Engineer: A histidine stands out at this site, touched by both an arginine and a glutamate of the starting minibinder. It belongs to our target, a Bacteroidota cAMP-binding domain of CRP or of a regulatory subunit of cAMP-dependent protein kinases.

The target sequence: MFTKNETDQSNLSTTDRLRKEIEEFVCLSEQELDFVLDHFQLRHFKKHQIILHEGDNAQHEYFVLDGLLRVTKLDATGKEHILQFGMENRWITDSEAYHTQSKATLTIDCLEKTTAFSLTLEQRDKLCQALPKMETFFLKKTTLALLTLQKRILCFLSSNASDRYHHILSVYPGLIQRVPKAMIASYLGVSRETLSRLSKTNP

The starting binder: SSKITDAFRELLKLLQNFSNSKEVLDALEKMAKMVSNPEAKDLLKSLVEKIEKMIDNGSTGDRTRVAEIVLDIFLFILSFS

Analyst: That is the target's His99, which meets the binder's fourth helix. Every structure and binding effect here comes from computation, not measurement. Each variant is compared with the parent sequence, the best design up to that point.

Engineer: Is predicted binding diminished with tryptophan in place of the binder's Glu39, leucine in place of Thr60 and tyrosine in place of Arg63?

Analyst: Yes, greatly. Trp39 still touches the target's Asp75 and Ala76 but loses the hydrogen bond to the Ala76 backbone. Leu60 leaves the target's Leu139, Tyr63 only grazes it, and the binder's Glu68 and Phe76 also lose contacts. No single change can be blamed.

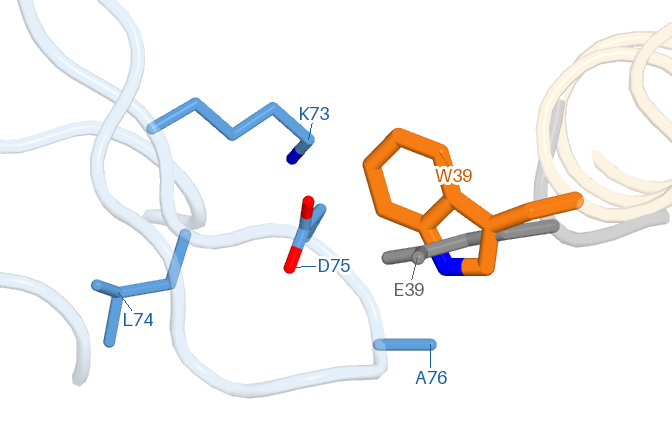
Tryptophan in place of Glu39 near the target's Asp75 and Ala76, with the old side chain gray, the new one orange and target residues blue. In every panel, a dashed line is a polar contact in that particular model; only those that persist from model to model count as bonds in the text.

Engineer: Does tyrosine in place of Ala67 raise, lower or preserve modelled binding?

Analyst: It lowers it in the model. Ala67, on the fourth helix, rests against the target's Thr142, and tyrosine also reaches Leu139 and Leu146. Despite the added contact, the ring may crowd a spot suited to a methyl group.

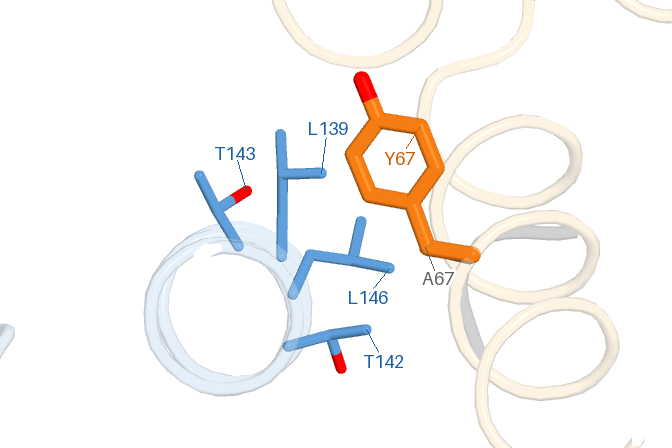
Tyrosine in place of Ala67, by the target's Leu139, Thr142 and Leu146.

Engineer: Is tryptophan in place of Thr64 a predicted gain in affinity?

Analyst: No, predicted affinity drops sharply. Thr64 hydrogen-bonds to the target's Glu135 and nestles against Phe138 and Leu139. With tryptophan, no reliable binding arrangement emerges, suggesting that this position needs something compact.

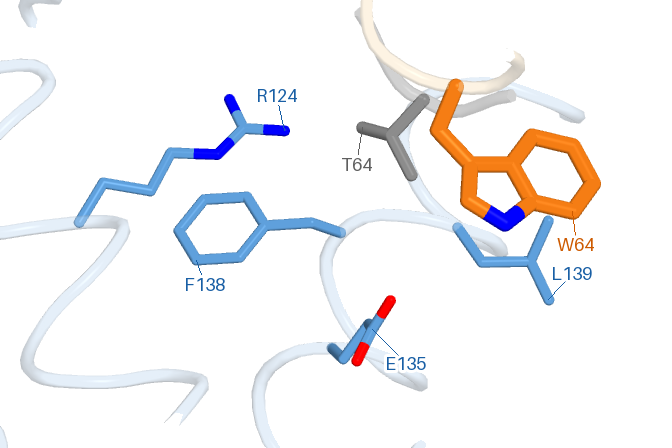
Tryptophan in place of Thr64, by the target's Glu135, Phe138 and Leu139.

Engineer: Is computed binding diminished with leucine in place of Ile69?

Analyst: Yes, it is predicted to weaken. Isoleucine lies against the target's Ser95 and Glu96, while leucine keeps only Glu96. They are the same size, so shape probably matters.

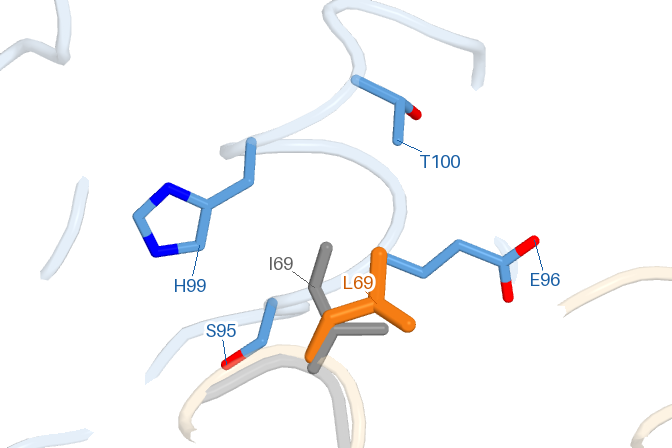
Leucine in place of Ile69, by the target's Ser95 and Glu96.

Engineer: Does tyrosine in place of each of Ser2, Phe8 and Arg65 raise, lower or preserve predicted binding?

Analyst: It lowers it greatly, and the modelled complex becomes uncertain. In the parent, Ser2 skims the target's Leu157, Arg65 leans on His99, and Phe8, on the first helix, sits among Leu149, Gln150 and Ile153. A hydroxyl might fit that largely nonpolar patch poorly, but the changes cannot be separated.

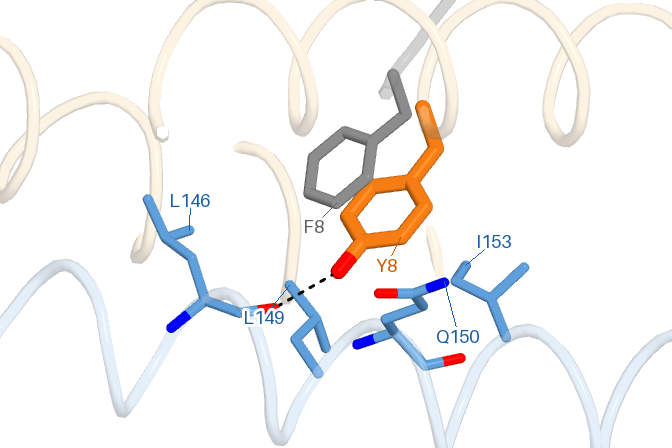
Tyrosine in place of Phe8, by the target's Leu149, Gln150 and Ile153.

Engineer: Does glutamate in place of Arg65 bring a computed affinity gain?

Analyst: No, a large predicted loss, with no dependable placement of the binder. Arginine lies against the target's His99, with Asp125 in the vicinity. Giving up that contact and its positive charge near an acidic residue may explain it.

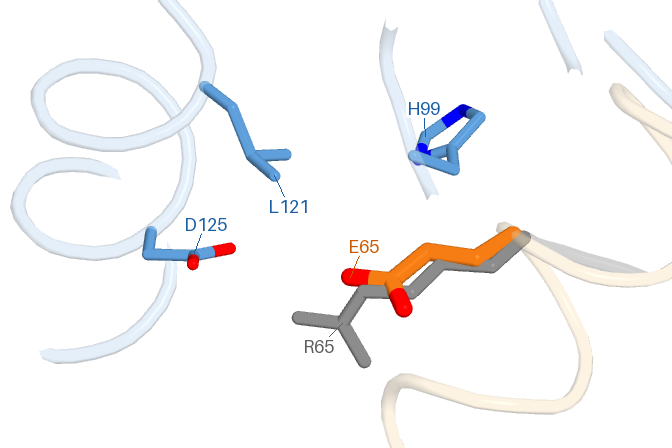
Glutamate in place of Arg65, by the target's His99 and Asp125.

Engineer: Is modelled binding diminished with lysine in place of Glu39, arginine in place of Gly61 and aspartate in place of Leu75?

Analyst: Yes, the model has it diminished. Arg61 forms a salt bridge with the target's Asp125, and the new aspartate forms one with Arg152 while hydrogen-bonding to Gln84. But Lys39 loses the backbone bond to the target's Ala76, and the binder's Arg63, Phe76 and Ser79 lose contacts. New salt bridges need not pay for disruption elsewhere.

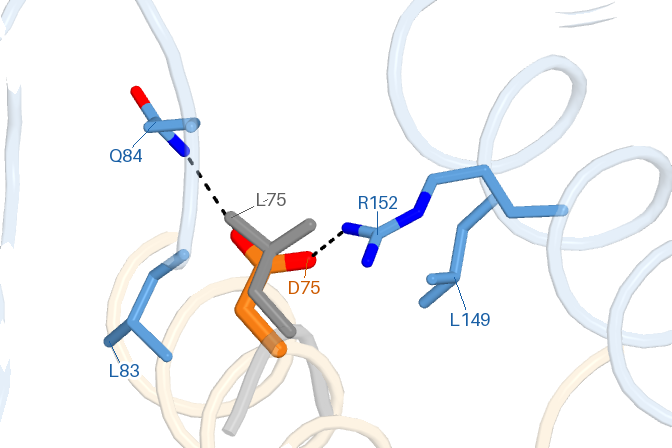
Aspartate in place of Leu75, by the target's Gln84 and Arg152.

Engineer: Does asparagine in place of Leu43 raise, lower or preserve expected binding?

Analyst: It roughly preserves it in the model, and the parent stays. Either side chain, on the third helix, only brushes the target's Lys73, so the position seems peripheral. The binder's Leu47 gains contact with the target's Glu96, while Phe76 loses the target's Asp75.

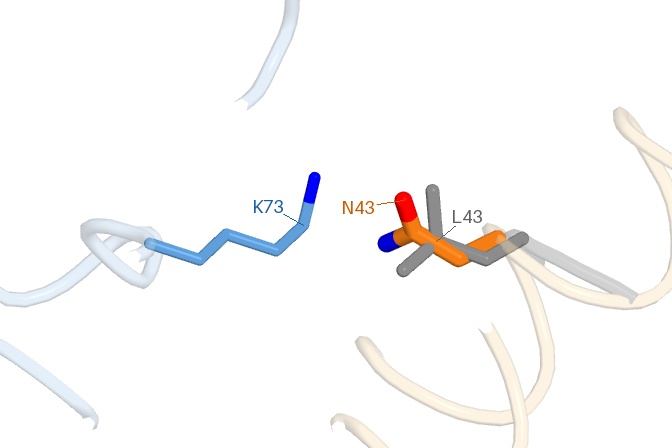
Asparagine in place of Leu43, by the target's Lys73.

Engineer: Is there a predicted affinity gain from threonine in place of Arg63, arginine in place of Glu68 and phenylalanine in place of Leu78?

Analyst: No, predicted affinity falls steeply, and no trustworthy complex forms. In the parent, Glu68 hydrogen-bonds to the target's His99 and Thr142 and pairs with Arg124. Losing that network is a plausible cause, though Arg63 on the target's Leu139, or Leu78 on Arg152, Ile153 and Phe156, could also matter.

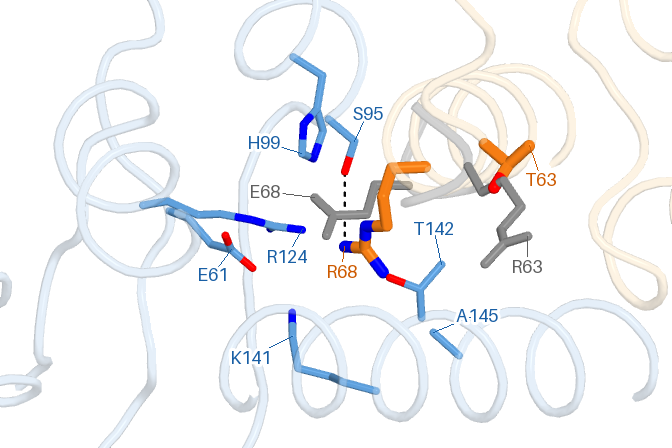
Arginine in place of Glu68 and threonine in place of Arg63, with the target's His99, Arg124 and Thr142.

Engineer: Is computed binding diminished with arginine in place of Ser1, valine in place of Gln16 and methionine in place of Leu75?

Analyst: Yes, it is computed to be weaker. Arg1 hardly reaches the target's Leu157, and Val16 keeps the contact with Thr143. Met75 trades the target's Gln84 for Leu83, Leu149 and Arg152. These contacts do not explain the decline.

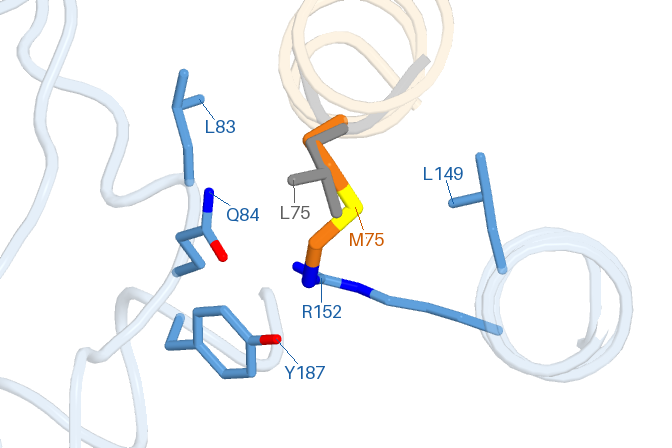
Methionine in place of Leu75, by the target's Leu83, Gln84, Leu149 and Arg152.

Engineer: Does histidine in place of Leu71 raise, lower or preserve predicted binding?

Analyst: It raises it in the prediction, and His71 joins the parent sequence. Both side chains, on the fourth helix, touch the target's Ala145, Leu146 and Leu149. A flat ring may fit better, but the unchanged contacts leave the reason open.

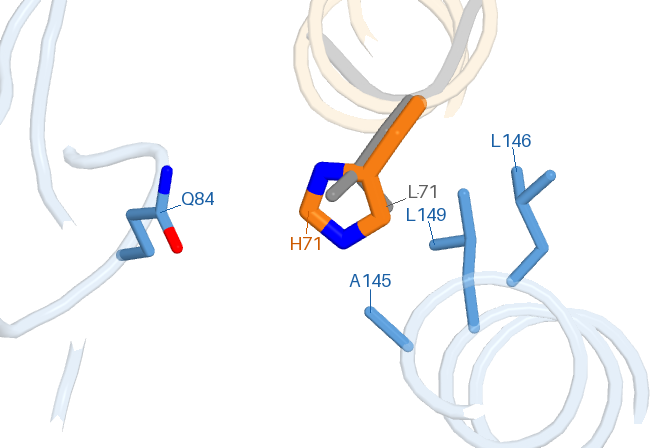
Histidine in place of Leu71, by the target's Ala145, Leu146 and Leu149.

Engineer: Is a gain in affinity expected from isoleucine in place of Leu12, histidine in place of Gly61 and methionine in place of Ile69?

Analyst: Yes, predicted affinity improves, and all three carry forward. Ile12 keeps the target's Leu146 and Leu147. His61 hydrogen-bonds to Glu135, which glycine scarcely reached. The longer Met69 retains the target's Ser95 and Glu96 and adds His99, while the binder's Arg9 now meets Gln150. The new contacts may help, but no change earns the credit alone.

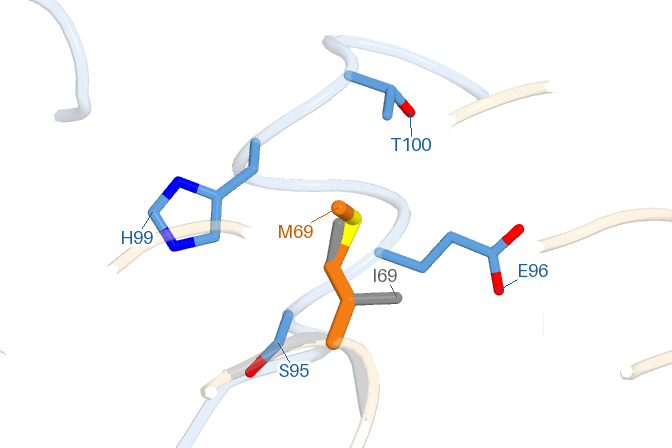
Methionine in place of Ile69, by the target's Ser95, Glu96 and His99.

Engineer: Is modelled binding diminished with alanine in place of Phe74?

Analyst: Yes, the prediction is weaker. Phenylalanine only skims the target's Leu149, and alanine actually makes firmer contact, but the binder's Phe76 loses the target's Asp75. The ring may support the binder's own fold.

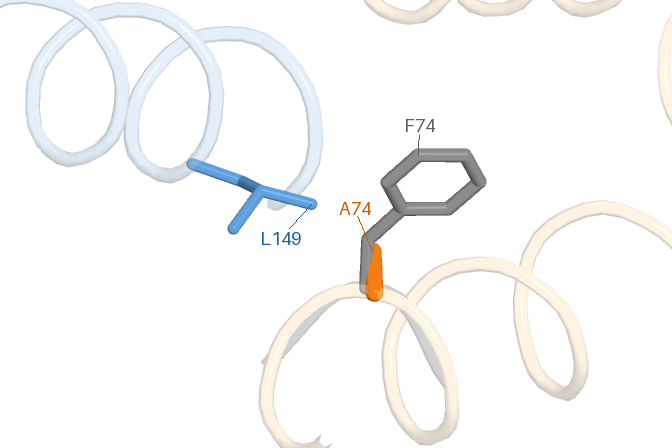
Alanine in place of Phe74, by the target's Leu149.

Engineer: Does histidine in place of Met54, with arginine in place of Thr64 and histidine in place of Asp72, raise, lower or preserve computed binding?

Analyst: It lowers it greatly, leaving no credible modelled arrangement. Met54 is marginal in the parent, near the target's His99 and Thr100, but Thr64 bonds to Glu135, and Asp72 to both the backbone and side chain of Ser95. Bulk at position 64 is again a suspect, though not isolated here.

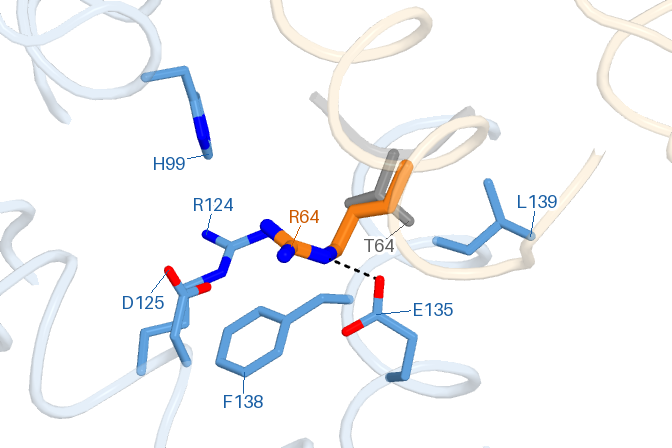
Arginine in place of Thr64, by the target's Glu135, Phe138 and Leu139.

Engineer: Is there a modelled affinity gain from histidine in place of Ile12, leucine in place of Glu68 and histidine in place of Met69?

Analyst: No, predicted affinity is much reduced, and the binder's placement is uncertain. Leucine cannot make Glu68's polar bonds, even though it removes a negative charge near the target's Glu61. The histidines may also disturb packing at the target's Leu146 and Leu147, and from Ser95 to His99.

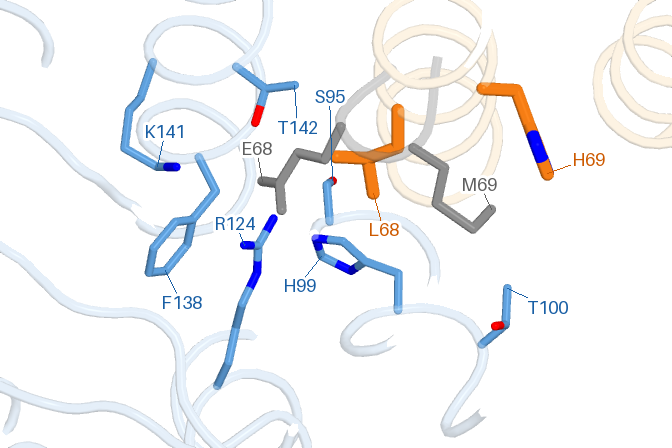
Leucine in place of Glu68 and histidine in place of Met69, with the target's Ser95, His99, Arg124 and Thr142.

Engineer: Is predicted binding diminished with glutamine in place of Asp72?

Analyst: No, it is predicted to be about the same, so the parent stays. Glutamine keeps the bond to the target's Ser95 backbone, swaps the Ser95 side-chain bond for one to Asp94, and touches Leu106. The binder's Met69 shifts from Ser95 to Thr100. Hydrogen bonding seems to matter more here than charge.

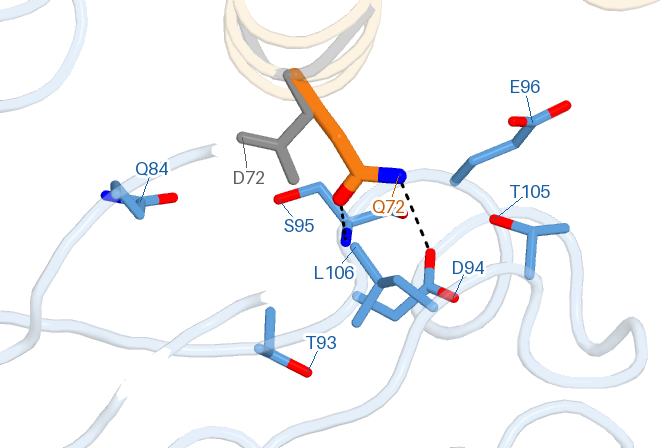
Glutamine in place of Asp72, by the target's Asp94, Ser95 and Leu106.

Engineer: Which design is best overall?

Analyst: The one carrying Ile12, His61, Met69 and His71. It is predicted to bind far better than the start, with a confidently modelled interface.

Its sequence: SSKITDAFRELIKLLQNFSNSKEVLDALEKMAKMVSNPEAKDLLKSLVEKIEKMIDNGSTHDRTRVAEMVHDIFLFILSFS

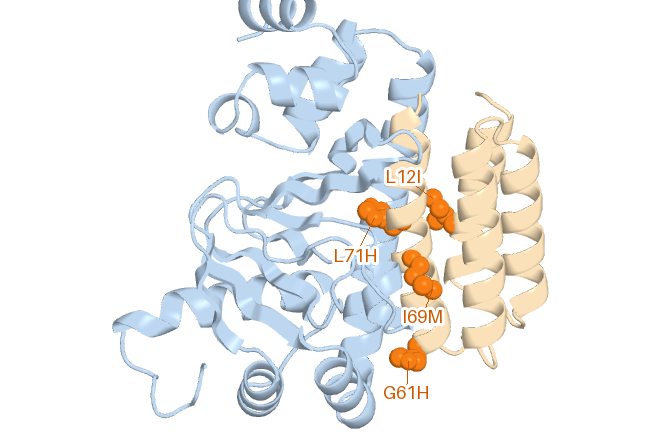
The final complex, target pale blue and binder pale orange, with side chains that differ from the start as orange spheres.

Engineer: What does this target want from a binder?

Analyst: The predictions favor a fourth helix with a compact Thr64 at the target's Glu135, a small Ala67 at Thr142, Arg65 against His99 and His71 against the Ala145 to Leu149 patch. Position 72 accepts aspartate or glutamine bonding to the target's Ser95. Grouped changes also support an acidic Glu68 facing the target's Arg124, His61 at Glu135 and a flexible Met69 reaching His99. The binder's Phe8, Ile12, Leu75, Phe76 and Leu78 supply nonpolar packing, though none is tested alone. The predictions disfavor bulk at binder positions 64 and 67, negative charge at 65, leucine at 69 and trimming Phe74 to alanine.